Interviewer: The target is a DUF2695 domain-containing protein from Planctomycetota: MSDPKADARAKLGLSADQFKSLRAFLDGSSFKIKPVCDHSHTRTEEWAGRMGLDMEALVDVLKSMGGACDCKVLAQVTPDKFGW

The starting antibody Fv, numbered sequentially along each chain, is: VH: EVQLQQSGPELVQPGASVKISCKTSGYSFTFQILHWVKQSHGKSLEWIGGIKTYKGKTSYKQSFKDKATLTVDKSSSTAYMELNSLTSEDSAVYYCATHGGQYWGQGTLVTVSA VL: DILLTQSPAILSVSPGERVSFSCRASQSVGDYLHWFQQRINGSPRLLIEYTTDLASGIPSRFSGSGSGTDFTLTINSVESEDIADYYCQQVKSKHPTFGSGTKLEIK

In silico complex, binder last:
């Protein structure tokens, strides 16, 4: 493979639109109230449920990319890794 | 684009088994929750069961627990439903669909001949 | 299992008319009710999720309302492309169920 960003996209398994939606969900809905990262994937799992996706599968993939919790998904699983 | 492509129509004898496939494309198979739905001619849609593709976890409507078996093959991004001990009451169109119903297969007609 | 009763079985209206489809559940399903359209020879198509939420790509002439046990799908101004069967589905229980369907005919 000559394109590491394409490899990253294949590993992630979400479309650009889905990924953008996930990030907006994690970033935009709770930070005005001083959300506390509880070192879980609660918000990610909520998003997965809304999208009709397998929560366990999504969380496992995000963990493999540095997304150890909701906060780390935002900090470590970033658009530039996918060419987005 | 997400597509669910089902196997073609089946004409089978009573007592036989049939295995219907549902191949997904345009979407990662890893995250799917796939459902199977029966529709007899002129009748309502009836949920049969569902499968999470990640670990193969299944759930079934009670009336289908001994009739249907749901499996997945991750290497081909394909889900399967096997129907056993077919009778004329099993003649129907069978659909696969994503969770929440956003995408549906085209349906597979199963006809159990007398 | 939760029984969904749709009425009437057939609706026949002229283009441009407002039409409403009724779905009644045998016990409360909260807002966990979806609506589907199925044209002749077609697969079901999601119209409304969670009682009121318009699915992606669905025209705004479709809307949903209700709660608990009584639900309504409305087409504000019927178009000829709306000829189809319409189904409600509850997803409150682990065993989703569908209504018997309402056929829309357009004169």
């Amino acid at each position: 493979m000559s394109d590491p960003k394409a490899d990253a996209r294949a590993k992630l398994g979400l479309s650009a639109d889905q990924f953008k939606s996930l990030r907006a969900f994690l970033d935009g809905s709770s930070f005005k109230i001083k959300p506390v990262c509880d070192h879980s994937h609660t918000r990610t799992e909520e998003w997965a449920g809304r999208m009709g996706l397998d929560m366990e599968a999504l969380v496992d993939v995000l963990k493999s990319m540095g997304g150890a919790c909701d906060c780390k998904v935002l900090a470590q699983v970033t658009p530039d890794k996918f060419g987005w | 684009e997400v597509q669910l492509q089902q196997s073609g129509p089946e004409l089978v004898q009573p007592g036989a088994s049939v295995k219907i496939s549902c191949k997904t494309s345009g979407y990662s198979f890893t995250f799917q929750i796939l459902h199977w739905v029966k529709q007899s001619h002129g009748k309502s849609l009836e949920w049969i069961g569902g499968i999470k593709t990640y670990k193969g976890k299944t759930s079934y409507k009670q009336s289908f627990k001994d009739k249907a078996t749901l499996t997945v093959d991750k290497s081909s991004s394909t889900a399967y439903m096997e129907l056993n001990s077919l009778t004329s009451e099993d003649s129907a169109v069978y659909y696969c669909a994503t969770h929440g119903g956003q995408y549906w297969g085209q349906g597979t007609l199963v006809t159990v001949s007398a | 299992d939760i029984l969904l009763t749709q009425s009437p079985a057939i609706l026949s209206v002229s283009p441009g008319e407002r039409v409403s489809f009724s779905c009644r559940a045998s016990q409360s399903v909260g807002d966990y009710l979806h609506w589907f359209q199925q044209r002749i020879n077609g697969s079901p198509r999601l119209l409304i999720e969670y009682t009121t939420d318009l699915a992606s790509g669905i025209p705004s002439r479709f809307s949903g309302s209700g709660s608990g046990t009584d639900f309504t799908l409305t087409i504000n101004s019927v178009e000829s492309e709306d000829i189809a069967d319409y189904y409600c589905q509850q997803v409150k229980s682990k065993h989703p169920t569908f209504g018997s369907g309402t056929k829309l005919e357009i004169k």

Designer: Nothing here is measured; every structure and outcome is a computed prediction.

Interviewer: What's the predicted effect on binding of arginine in place of VH Gln102?

Designer: Positive. The glutamine has no steady contact with the target. Arginine hydrogen-bonds to the backbone of target Arg50 and Met51 and rests against Met51, while VH His99 shifts from target Gly52 to Leu53. A helix ends there, and its exposed carbonyls probably suit a long, positively charged donor. This mutant becomes the parent.

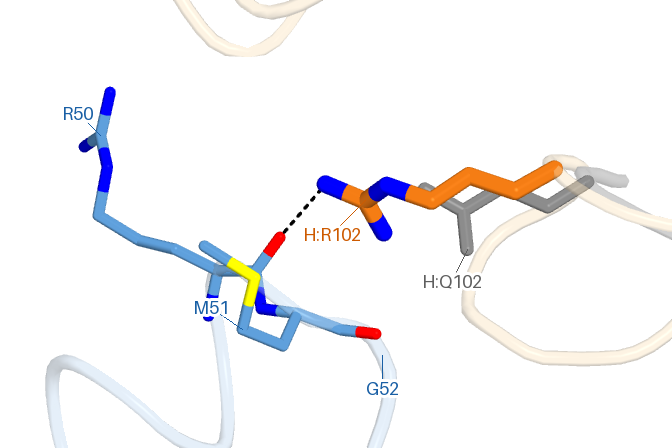
Arginine (orange) in place of VH Gln102 (gray), with target Arg50, Met51 and Gly52 (blue). Throughout, dashed lines are the polar contacts of just the one model drawn; the text goes by what most predictions agree on, which may be fewer bonds.

Interviewer: Is valine in place of VH Tyr54 a predicted upgrade?

Designer: No, a downgrade. The tyrosine, in CDR-H2, lies along target Glu56, Ala57 and Asp60 and hydrogen-bonds to Asp60. Valine, short and lacking a hydroxyl, reaches only Ala57, and VH Lys55 stops packing against Glu56.

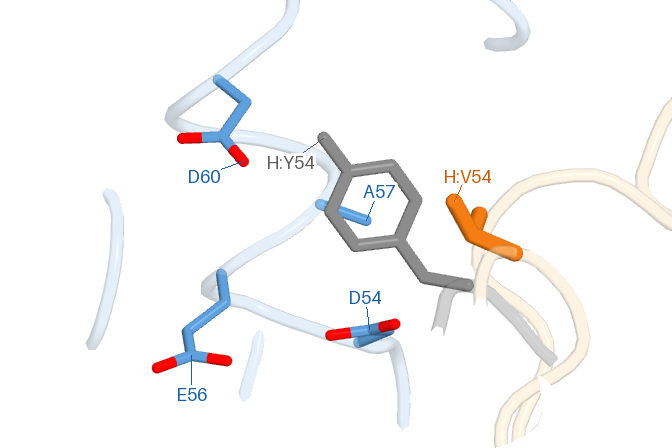
Valine in place of VH Tyr54, with target Glu56, Ala57 and Asp60.

Interviewer: Would methionine in place of VH Phe31, plus arginine in place of VH Lys52, be expected to bind better or worse than the parent?

Designer: Neither; about the same. Methionine keeps the backbone hydrogen bond to target Asp54 and the contacts with Ala57, Leu58 and Val61, but loses Leu12, Gly13, Leu14 and Leu53. Arginine adds a salt bridge to Asp54, which lysine only leans on. The mutations may offset each other, or each may matter little.

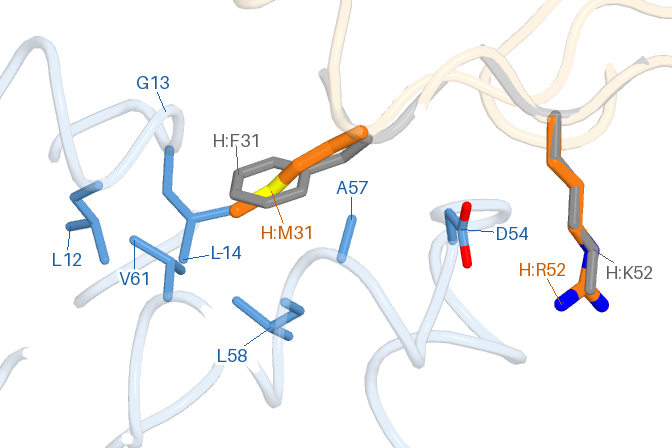
Methionine in place of VH Phe31 and arginine in place of VH Lys52, with target Leu14, Asp54 and Leu58.

Interviewer: Is predicted binding lower or higher with tyrosine in place of VH Lys55?

Designer: Essentially the same. The lysine's salt bridge to target Glu56 goes, but VH Lys57 forms one instead. The new tyrosine sits against Glu56 and takes over the Asp60 hydrogen bond from VH Tyr54, which moves toward target Val61. Both acids keep a partner, which may explain the tie.

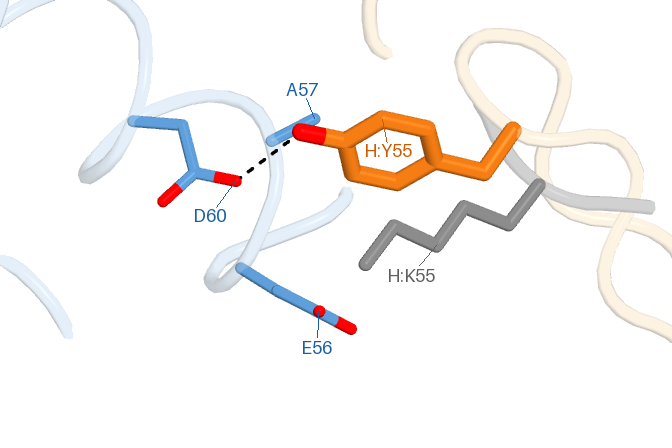
Tyrosine in place of VH Lys55, with target Glu56, Ala57 and Asp60.

Interviewer: Is the mutant with tryptophan in place of VH Tyr54 predicted to bind worse than the parent?

Designer: Yes, far worse. Tryptophan touches target Ala57 and Val61 but gives up Glu56 and Asp60, and VH Lys55 no longer packs against Glu56. Nothing replaces the hydrogen bond to Asp60 this time, so an aromatic ring alone seems insufficient.

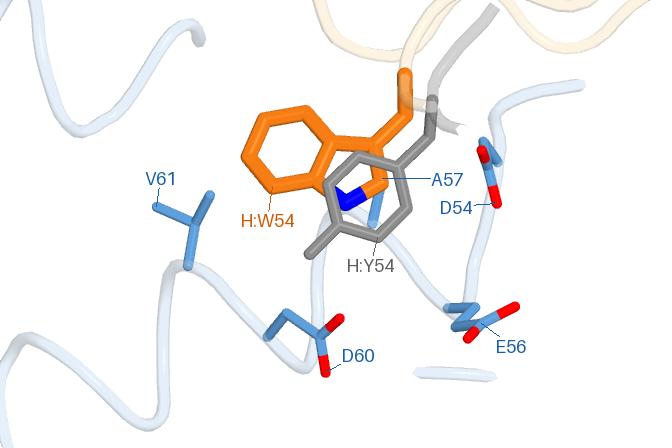
Tryptophan in place of VH Tyr54, with target Glu56, Ala57, Asp60 and Val61.

Interviewer: What's the computed effect of glycine in place of VH Tyr54?

Designer: Strongly negative. Without a side chain, the position has no stable hold on the target, and VH Lys55 loses Glu56, salt bridge included. Every replacement so far disturbs that lysine, suggesting the tyrosine supports its neighbor as well as bonding to target Asp60.

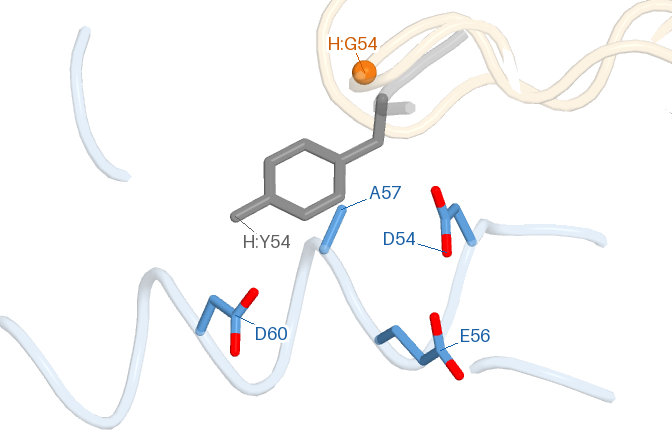
Glycine in place of VH Tyr54, with target Glu56, Ala57 and Asp60.

Interviewer: Is arginine in place of VH Ile33 an upgrade in the predictions?

Designer: No, a downgrade. This CDR-H1 position still touches target Leu53 and Asp54, but gains no salt bridge with the aspartate. Meanwhile VH His99 loses Leu53, and VH Arg102 loses its bonds to the target backbone. The longer, charged side chain may crowd or repel CDR-H3.

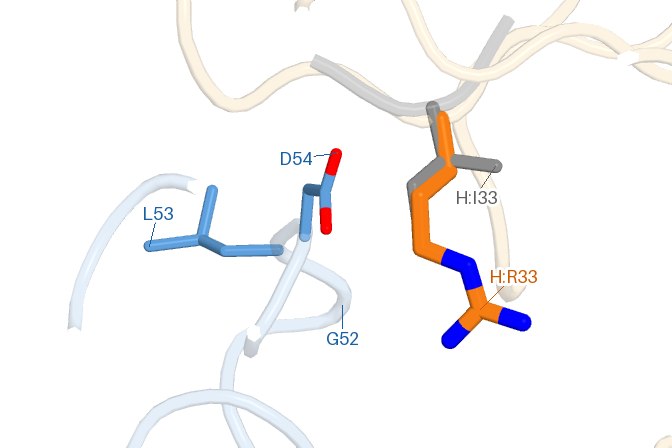
Arginine in place of VH Ile33, with target Gly52, Leu53 and Asp54.

Interviewer: Would serine in place of VH Thr30, with threonine in place of VH Gly100, be expected to bind better or worse?

Designer: Worse than the parent. Position 30 only grazes target Ala57 either way, and position 100 adds just a faint touch on Arg50 to those on Met51 and Gly52. But VH Arg102 lets go of Met51, and VH His99 slips from Leu53 back to Gly52. Threonine may distort CDR-H3, though neither mutation appears alone.

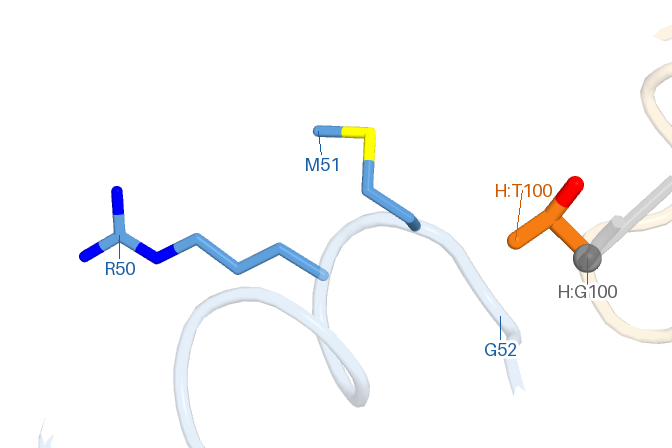
Threonine in place of VH Gly100, with target Arg50, Met51 and Gly52.

Interviewer: Does modelled binding fall or rise with histidine in place of VH Arg102?

Designer: It falls. Like the original glutamine, histidine makes no lasting contact, so the bonds to target Arg50 and Met51 vanish. VH His99 returns to Gly52, and VH Tyr54 loses Glu56. Arginine's reach and charge appear to matter.

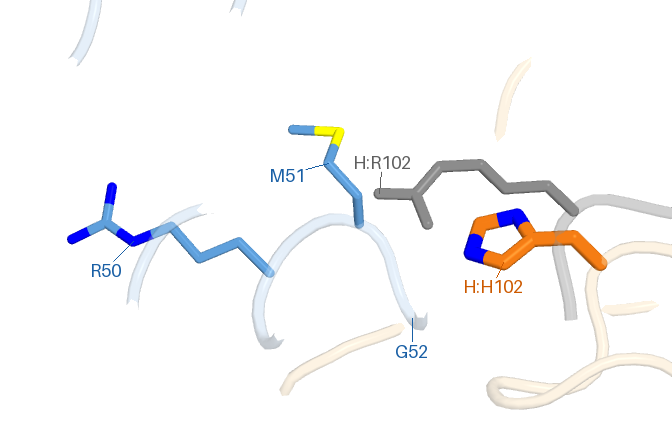
Histidine in place of VH Arg102, with target Arg50, Met51 and Gly52.

Interviewer: Is phenylalanine in place of VL Tyr50 predicted to bind worse?

Designer: No, they're comparable. Either ring lies against target Arg50 from CDR-L2, so the hydroxyl seems to add little in this parent.

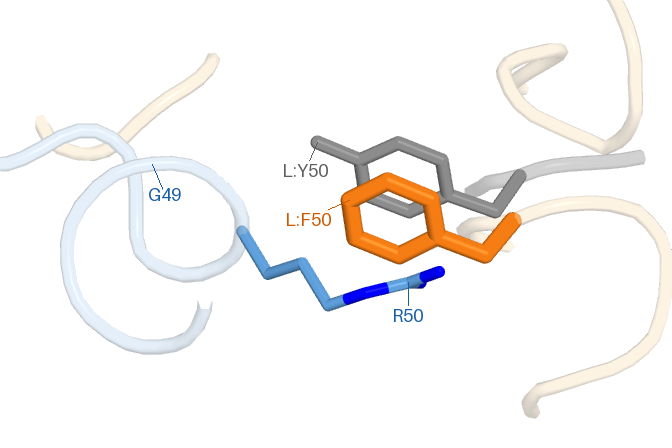
Phenylalanine in place of VL Tyr50, with target Gly49 and Arg50.

Interviewer: What's the predicted effect of tryptophan in place of VH Phe31?

Designer: Strongly negative. Tryptophan keeps the backbone bond to target Asp54 and adds one to the backbone of Leu12, but loses Leu14, Leu53 and Leu58. VH Tyr54 also comes off Glu56. The larger ring is probably too bulky to settle among those leucines.

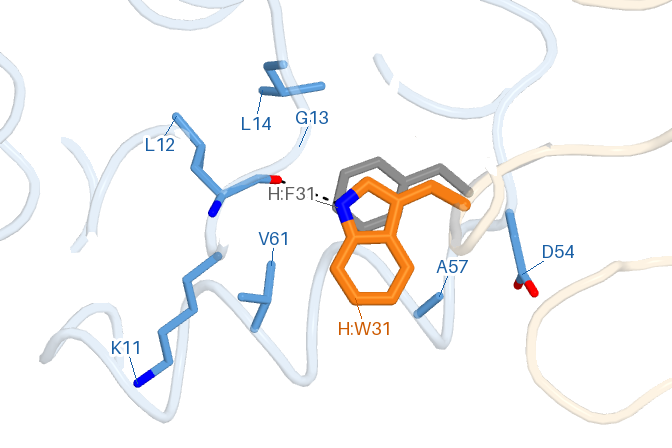
Tryptophan in place of VH Phe31, with target Leu12, Leu14, Asp54 and Ala57.

Interviewer: Is histidine in place of VH Arg102, combined with tryptophan in place of VL Tyr50, a computed upgrade?

Designer: No, a downgrade. Histidine again forfeits the bonds to target Arg50 and Met51, with VH His99 retreating to Gly52, and tryptophan only brushes Arg50. Histidine alone already fares worse, so tryptophan offers no rescue, but its own effect is unclear.

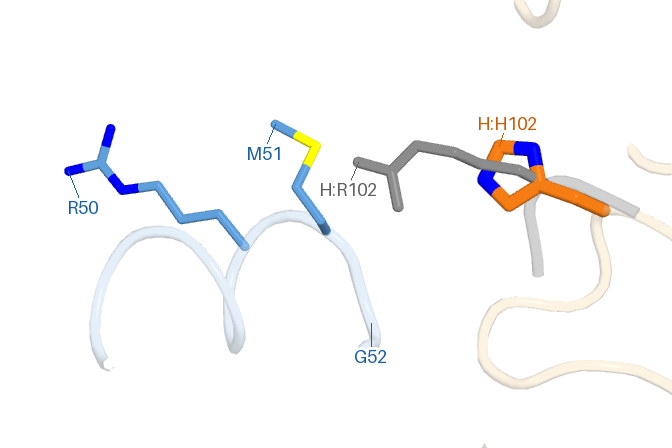
Histidine in place of VH Arg102, with target Arg50, Met51 and Gly52.

Interviewer: Would tyrosine in place of VH Ser28 be expected to bind better or worse?

Designer: Neither; about the same. Serine touches target Gly13, and tyrosine extends that to Ala10 and Leu14. However, VH Tyr54 and Lys55 both stop packing against Glu56, so the gain may be cancelled elsewhere.

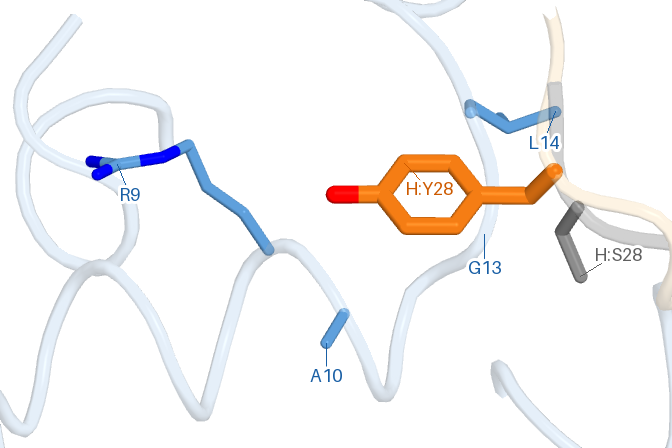
Tyrosine in place of VH Ser28, with target Ala10, Gly13 and Leu14.

Interviewer: Is predicted binding lower or higher with leucine in place of VH Phe31?

Designer: Higher, so this is the new parent. Leucine loses target Leu12, Leu53 and Val61, but keeps Gly13, Leu14, Ala57, Leu58 and the backbone bond to Asp54. Fit may matter more than coverage: leucine holds Leu14 and Leu58 together, as methionine and tryptophan do not, with less bulk than phenylalanine.

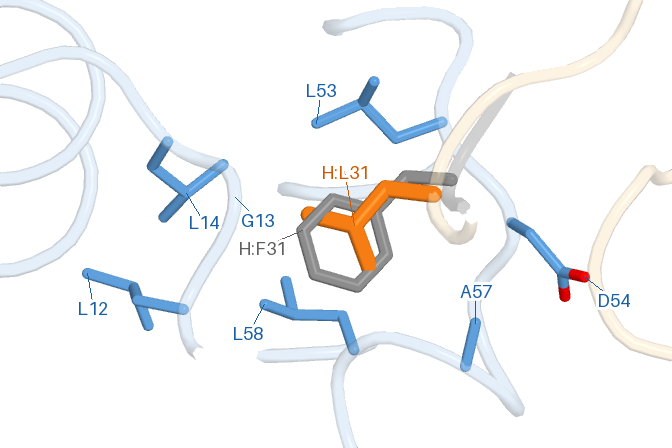
Leucine in place of VH Phe31, with target Gly13, Leu14, Ala57 and Leu58.

Interviewer: Is glycine in place of VH Ser28, with alanine in place of VL Thr51, predicted to bind worse than the parent?

Designer: No, it's better, and both mutations stay. Glycine only skims target Gly13, where serine sits against it, and VL position 51 has no steady contact before or after. The contacts don't explain the gain, and neither mutation can be credited alone.

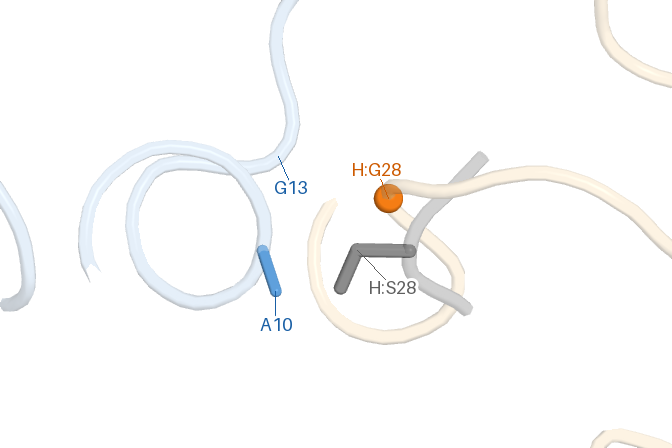
Glycine in place of VH Ser28, with target Ala10 and Gly13.

Interviewer: Which design is best overall?

Designer: That one, with VH Gly28, Leu31 and Arg102 and VL Ala51. It has a confidently modelled interface and is predicted to bind far better than the start: VH: EVQLQQSGPELVQPGASVKISCKTSGYGFTLQILHWVKQSHGKSLEWIGGIKTYKGKTSYKQSFKDKATLTVDKSSSTAYMELNSLTSEDSAVYYCATHGGRYWGQGTLVTVSA VL: DILLTQSPAILSVSPGERVSFSCRASQSVGDYLHWFQQRINGSPRLLIEYATDLASGIPSRFSGSGSGTDFTLTINSVESEDIADYYCQQVKSKHPTFGSGTKLEIK

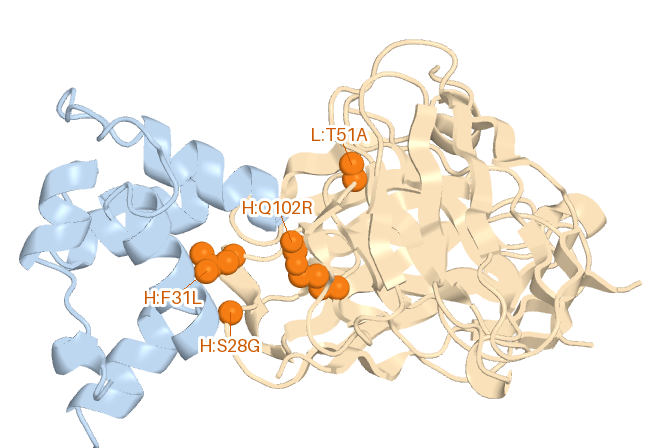
The final complex, with the target pale blue, the binder pale orange and the changed side chains as orange spheres.

Interviewer: What does this target want from a binder?

Designer: The predictions favor a compact hydrophobic residue at VH 31, preferably leucine, between target Leu14 and Leu58. They favor tyrosine at VH 54, bonding to target Asp60, with a partner such as VH Lys55 for Glu56. They also favor arginine at VH 102, reaching the backbone of target Arg50 and Met51.

Around these, VH Ile33, Lys52 and His99 cover target Leu53 and Asp54, and VH Tyr27 meets Leu14 and Ser15. In the final model, target Arg50 forms a salt bridge with VL Asp31 and a backbone hydrogen bond with VL Tyr50, although phenylalanine serves about equally there in an earlier parent.

The predictions argue against tryptophan at VH 31 or 54, small residues at VH 54, arginine at VH 33, and changes that pull VH Arg102 off the end of the target's helix.